A tryptophan just ahead of the active-site cysteines is the most distinctive residue of this site on thioredoxin, a small redox protein, here from Galdieria. The binder is a nanobody, numbered sequentially along its chain rather than by an antibody scheme. All structures are computed, and every effect described comes from a model's assessment of the interface, with nothing measured.

Target sequence: MAITLTTAEDFEKVVLSESLVVVEFFAEWCSPCQKMEKFLEDLMKDSKYTDKKILFYRINVDTLPGIAKMVGIGAIPTFVCYRDNRKLDESVGASKSSLKKMLKKHM

Starting nanobody: QVQLVESGGGLVQAGDSLRLSCAASGLTLSIYVMGWFRQAPGREREFVASISSSGITTYGTDSVKGRFAISRDNAKNTMYLQMNSLKPEDTAVYYCAARVLRNSDRYLYYWGQGTQVTVSS

Predicted structure:
């Protein structure tokens, strides 16, 4: 299951990883976000992705709006990938194909 | 460009009422999901109430549900939060939020800058 980050400090720590880190910016009352839930659960259990050590996290933009503003998030869901403290790419919206394309590009 | 401007906050006594307003510009309110959040010192921002484009309301806690009422006036492009029987624990900065569905796959979201509500005992 994806871990929901609850502090700015935790966000800063996880993006330092040498592994590919994917952060979903979401909200609880967000139906496009909910449409992605099953797909993300399936991705996190799929050995194609787990063998690549892709790390998945979530940030609730309603509880951590400062992080969302700092990253420049203006739509939800948005998936941003990081490695070694660098933003590599983003996938905006509830698009399974866009997210898979981003993962394939950077994994 | 969507802009949200809160007003109606202030200092009041326990038991008083206040009505907060959130004036929106840049889009017609009728397609937005609108909401109120609040943030007390040292706490994370918490959900207070929301109202869907069709008028369906949701409240964050039972305490708020019995005392606060969210509403919208699409003709004035404004959302309201009526706060009755105010308590010191309602003290917070209150933020309005708006979300609009775009491309069927995402919400664009916006925040106001907040209005302070202080309830003294």
């Amino acid at each position: 299951m994806a871990i929901t980050l609850t502090t700015a400090e935790d966000f800063e720590k996880v993006v330092l990883s040498e592994s590919l880190v994917v952060v979903e910016f979401f909200a609880e009352w967000c139906s496009p976000c909910q449409k992605m839930e099953k797909f993300l659960e399936d991705l996190m259990k799929d050995s194609k992705y787990t063998d690549k050590k892709i790390l998945f996290y979530r940030i609730n933009v309603d509880t951590l709006p400062g992080i969302a503003k700092m990253v420049g998030i203006g739509a939800i869901p948005t998936f941003v990938c990081y490695r070694d403290n660098r933003k590599l790419d983003e996938s905006v919206g509830a698009s399974k194909s866009s997210l898979k394309k981003m993962l394939k590009k950077h994994m | 460009q969507v802009q949200l401007v809160e007003s109606g906050g202030g200092l009041v006594q326990a038991g008083d009422s206040l009505r907060l307003s959130c004036a929106a510009s840049g889009l017609t309110l009728s397609i937005y999901v609108m909401g109120w959040f609040r943030q007390a010192p040292g706490r994370e921002r918490e959900f207070v109430a929301s109202i869907s484009s069709s008028g369906i309301t949701t409240y964050g806690t039972d305490s708020v549900k019995g005392r606060f009422a969210i509403s919208r006036d699409n003709a004035k492009n404004t959302m309201y939060l009526q706060m009755n029987s105010l308590k010191p624990e309602d003290t917070a900065v209150y933020y309005c939020a708006a979300r609009v569905l775009r491309n069927s796959d995402r919400y664009l979201y916006y925040w106001g800058q907040g209005t302070q509500v202080t309830v003294s005992s």

That tryptophan is the target's W29. The site also includes P32, a patch around V61, D62 and P65, and two loops, G74 to P77 and V92 to A94. The starting nanobody reaches them mainly through CDR3, while its framework residues F37 and R45 meet the target's D62 and P65. Each step is made on the current lead, the best design so far, and compared with it.

## Step 1: L101I+R106W

Both replacements are in CDR3, where L101 touches the target's P32, and R106 lies against A75, V92 and G93 and hydrogen-bonds to the V92 backbone. The result is a large predicted loss. The model cannot place this variant reliably. Isoleucine's branching or tryptophan's bulk could be responsible, but the two are not separated.

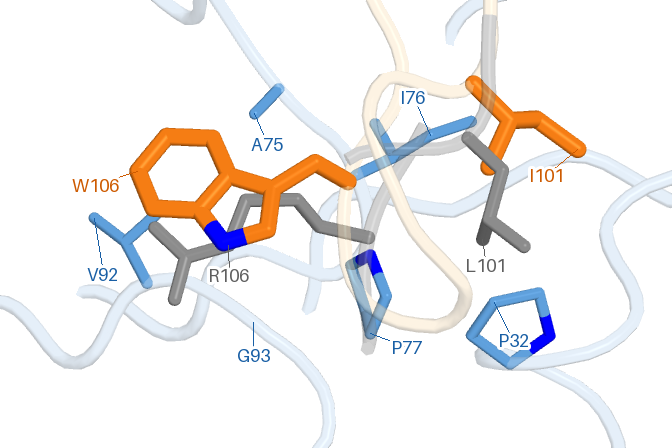
L101I+R106W near the target's P32, A75, V92 and G93, with old side chains gray, new ones orange and target residues blue. In every panel, a dashed line is a polar contact in that particular model; some don't hold up in repeat predictions, and the text doesn't count them.

## Step 2: Y109K

In CDR3, Y109 contacts the target's V61 and I73 through I76, hydrogen-bonding to the backbones of I73 and G74. Lysine is predicted to weaken binding sharply. No dependable arrangement emerges, perhaps because a thin, charged chain cannot cover this mostly nonpolar patch as the ring does.

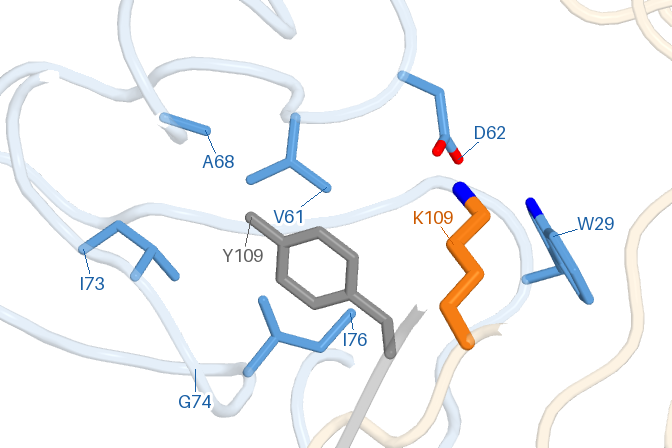
Y109K beside the target's V61, I73, G74 and I76.

## Step 3: D105E

The backbone of CDR3's D105 hydrogen-bonds to that of the target's A94. Glutamate brings a large predicted loss and leaves the binder's placement uncertain. The contacts don't explain this, since glutamate keeps the charge and could make the same backbone bond.

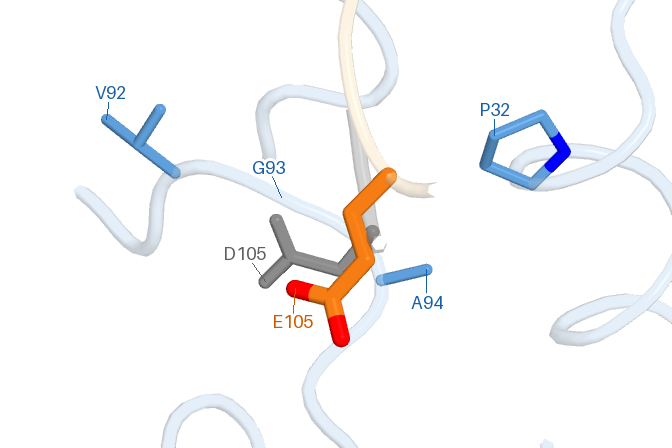
D105E with the target's V92, G93 and A94.

## Step 4: G35R

G35, in CDR1, has no consistent contact with the target. Arginine here is predicted to boost binding greatly, and this variant becomes the current lead.

R35 makes no consistent contact either, but things change elsewhere. The binder's Y109 leaves the target's I73, meets W29 and hydrogen-bonds to D62, while framework F37 loses touch with D62. The benefit may be indirect, with the long side chain influencing how CDR3 sits.

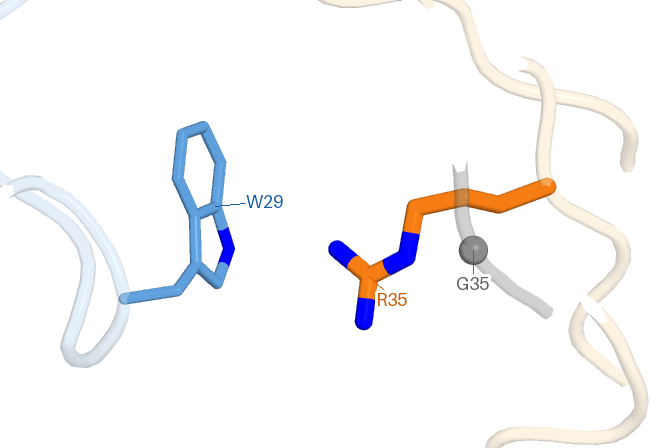
G35R and the target's W29.

## Step 5: R106L

In the current lead, R106 touches the target's V92 and G93 and hydrogen-bonds to the V92 backbone. Leucine is predicted to diminish binding substantially. Only the G93 contact survives, probably because leucine is shorter and its side chain cannot donate a hydrogen bond.

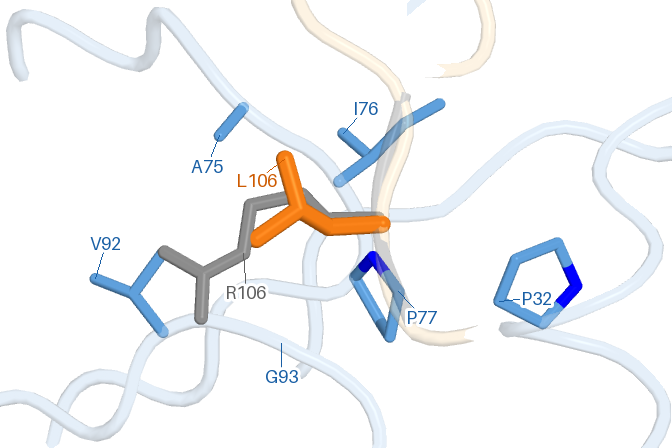
R106L near the target's A75, V92 and G93.

## Step 6: L108K

L108, in CDR3, only grazes the target's G74 and A75. Lysine produces a large predicted loss, with no reliable model of the complex. Such light contact hardly accounts for that, though leucine may help hold the loop in shape.

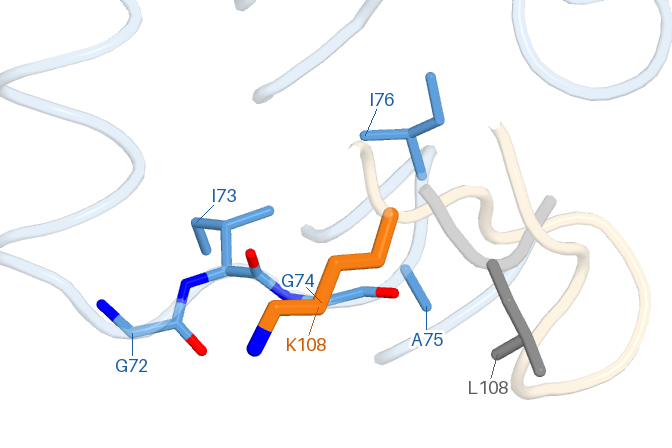
L108K laid onto the earlier design's pose, beside the target's G74 and A75.

## Step 7: Y109T

Y109 now rests against the target's W29, V61 and D62, hydrogen-bonds to D62 and pairs its backbone with G74. Threonine is predicted to weaken binding severely, and the model settles on no clear placement. It is probably too short to reach W29 and D62, contacts this lead seems to depend on.

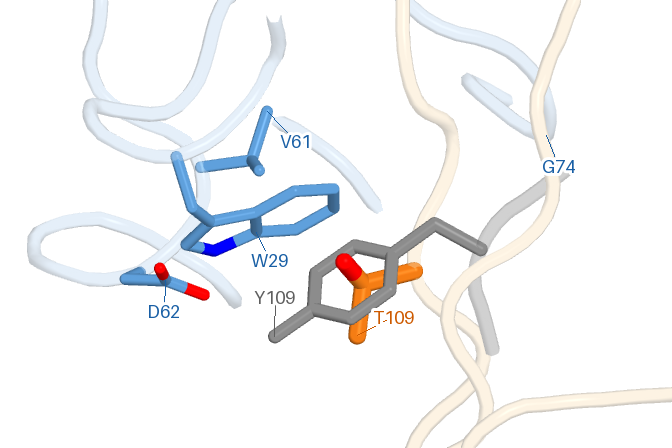
Y109T laid onto the earlier design's pose, with the target's W29, V61, D62 and G74.

## Step 8: R106L+Y109R

These replacements involve both R106, at the target's V92 and G93, and Y109, at W29, V61, D62 and G74. Together they give a large predicted loss and no trustworthy pose. Arginine could in principle pair with D62, but R106L is already costly alone, so this says little about Y109R.

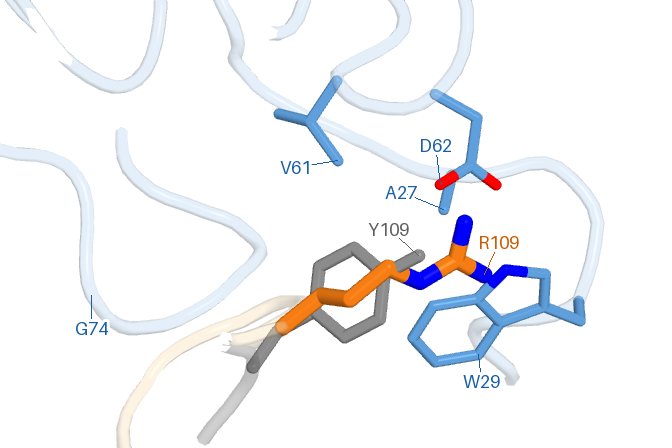
Y109R laid onto the earlier design's pose, near the target's W29, V61 and D62.

## Step 9: R99K

R99, in CDR3, leans on the target's W29. Lysine is predicted to diminish binding heavily, and the complex can no longer be modelled with confidence. Keeping a positive charge is evidently not enough, and lysine's compact charged tip may sit poorly beside the indole ring.

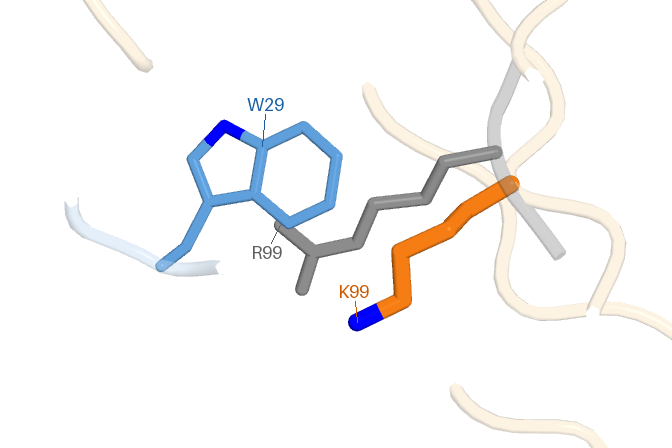
R99K next to the target's W29.

## Step 10: D105F

D105 now touches the target's A94 as well as bonding to its backbone. With phenylalanine comes a large predicted loss. The binder's position is unresolved, but one possibility is that the short aspartate supports a turn in CDR3 that larger side chains disturb.

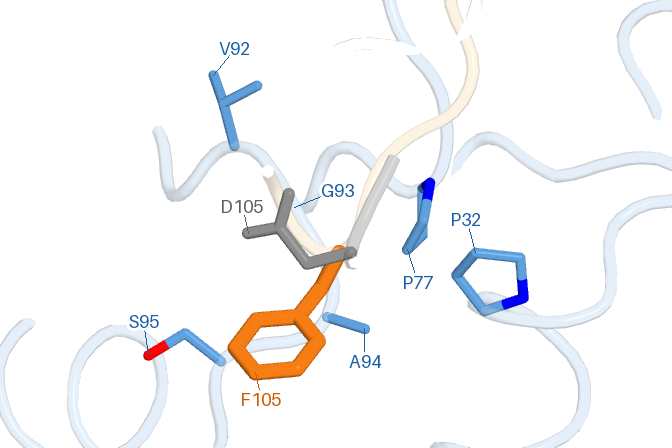
D105F laid onto the earlier design's pose, near the target's G93, A94 and S95.

## Step 11: Y107L+L108Q

In CDR3, Y107 sits against the target's W29, C30 and P32 and pairs its backbone with I76, while L108 brushes G74 and A75. The pair is predicted to weaken binding drastically, leaving no credible pose. Removing a ring from the active site and making its neighbor polar are both plausible causes.

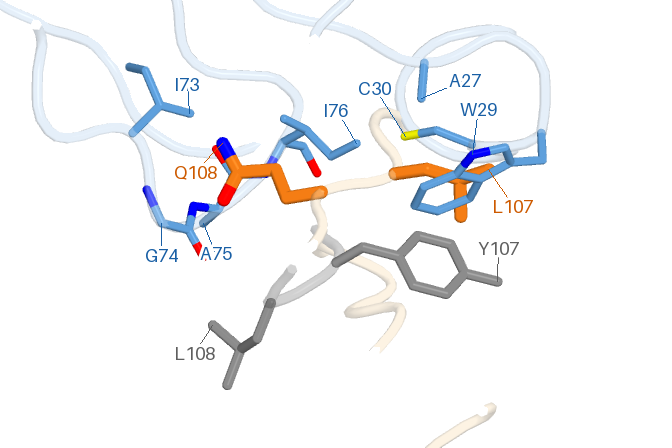
Y107L+L108Q laid onto the earlier design's pose, with the target's W29, C30, A75 and I76.

## Step 12: R99S

R99's target contact is still W29. Serine gives a predicted gain, so the current lead now carries G35R+R99S.

S99 keeps touching W29, and the binder's R35 joins it there. Framework F37 and R45 also pick up contacts with the target's D62 and P65. A small, neutral residue may give R35 room and remove a nearby like charge, which lysine would not do.

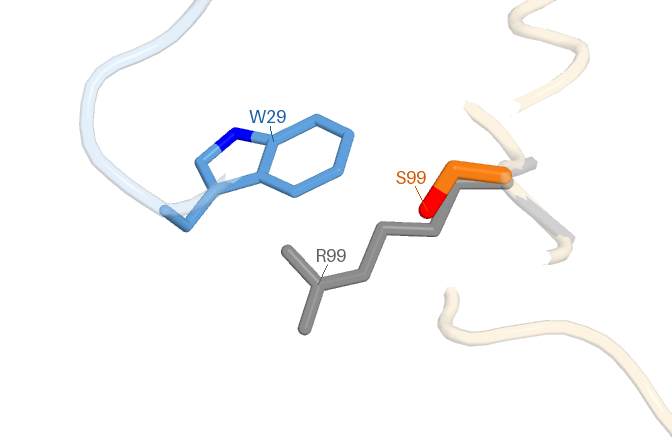
R99S beside the target's W29.

## Step 13: Y109P

Y109 still contacts the target's W29, V61 and D62, with hydrogen bonds to D62 and the G74 backbone. The predicted loss with proline is large, and no reliable placement is found. Besides lacking the aromatic ring, proline has no backbone NH and restricts the chain, which likely upsets the pairing with G74.

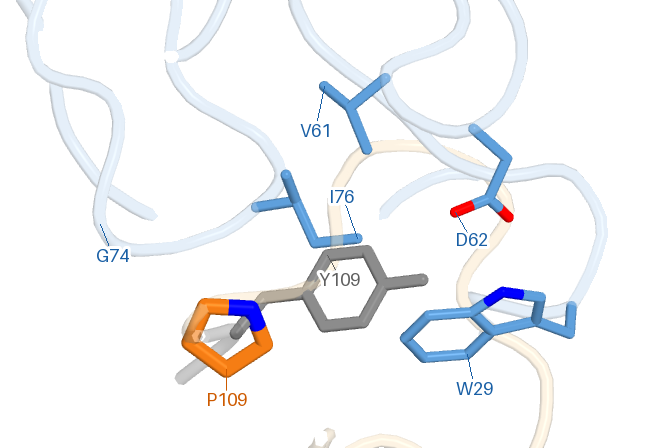
Y109P laid onto the earlier design's pose, with the target's W29, V61, D62 and G74.

## Step 14: R106F

Here R106 spans the target's A75, V92 and G93 and hydrogen-bonds to the V92 backbone. Phenylalanine is predicted to diminish binding. It keeps A75 and G93 but loses V92, while the binder's D105 shifts its contact from A94 to G93 and gains a hydrogen bond to the A94 backbone. As with leucine, a nonpolar side chain seems unable to match arginine's reach and polar tip.

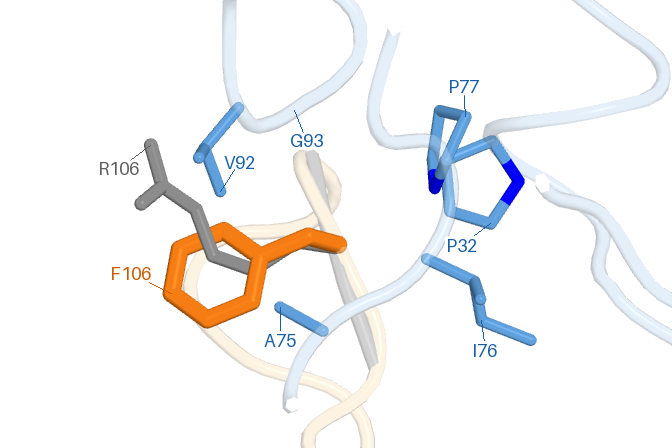
R106F near the target's A75, V92 and G93.

## Step 15: D105R

D105 touches the target's A94 and shares a backbone hydrogen bond with it. Reversing the charge leads to a predicted loss. R105 keeps both interactions and reaches the target's S95, and the binder's W111 meets P65, but R106 loses G93. Added contacts need not help, perhaps because a longer residue here unsettles the loop.

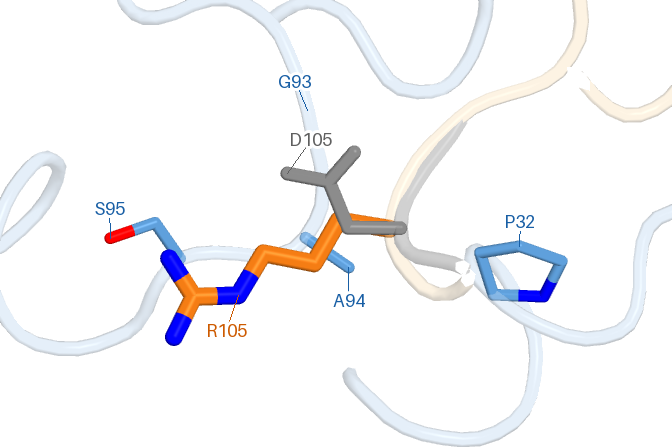
D105R with the target's G93, A94 and S95.

## Step 16: T58K+Y109T

T58, in CDR2, has no lasting target contact, while Y109 engages the target's W29, V61, D62 and G74. The combination is predicted to strengthen binding, and both replacements join the current lead.

K58 forms a salt bridge with the target's E28, and T109 keeps only the backbone bond to G74. The binder's V33 now touches W29, R35 forms a salt bridge with D62, and F37 reaches P65. Other residues thus appear to take over the tyrosine's partners. Y109T alone gave a large predicted loss in step 7, but that design lacked both R99S and T58K, so neither new replacement can be credited individually.

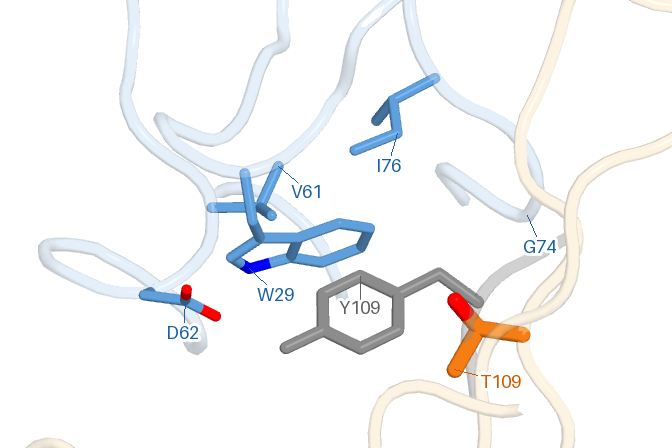
Y109T near the target's W29, V61, D62 and G74.

## Step 17: S104D+Y107F

In CDR3, S104 just skims the target's P32, while Y107 contacts W29, C30 and P32 and pairs its backbone with I76. This pair is predicted to weaken binding considerably. F107 retains all those interactions, and D104 lightly touches the target's P32 and K35. The contacts don't explain the drop, which could stem from the missing hydroxyl, the added charge or both.

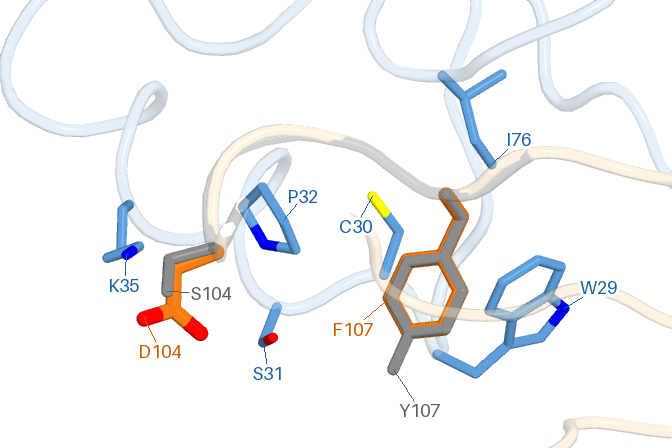
S104D+Y107F with the target's W29, C30, P32, K35 and I76.

## The final design

The best design overall carries G35R+T58K+R99S+Y109T. It shows a large predicted gain over the start, and its interface is modelled with confidence.

Final nanobody: QVQLVESGGGLVQAGDSLRLSCAASGLTLSIYVMRWFRQAPGREREFVASISSSGITKYGTDSVKGRFAISRDNAKNTMYLQMNSLKPEDTAVYYCAASVLRNSDRYLTYWGQGTQVTVSS

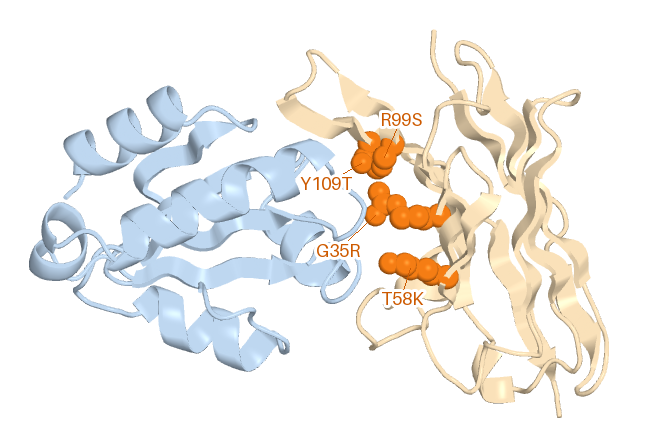
The whole final complex, with the target pale blue, the binder pale orange and side chains that differ from the start as orange spheres.

## What this target wants

The predictions favor surrounding the target's W29, here with the binder's V33, R35, S99 and Y107. Position 99 does best with a small, neutral side chain. Positive residues at binder positions 35 and 58 suit the target's acidic D62 and E28, while framework F37, F47 and R45 cover D62 and P65, although R45 lies near the like charge of the target's K69.

They also favor a CDR3 whose backbone pairs with the target's A94, I76 and G74 through positions 105, 107 and 109. Aspartate is preferred at 105, and arginine at 106 for its reach to V92. Tyrosine at 107 and leucine at 101 and 108 are worth keeping, though 101 and 107 are only ever changed alongside another residue. Position 109 accepts threonine in the design where other residues cover W29 and D62, and otherwise prefers tyrosine.

The predictions argue against longer side chains at 105, nonpolar ones at 106, lysine at 99, 108 or 109, and proline at 109. Even conservative replacements in this loop can bring a large predicted loss.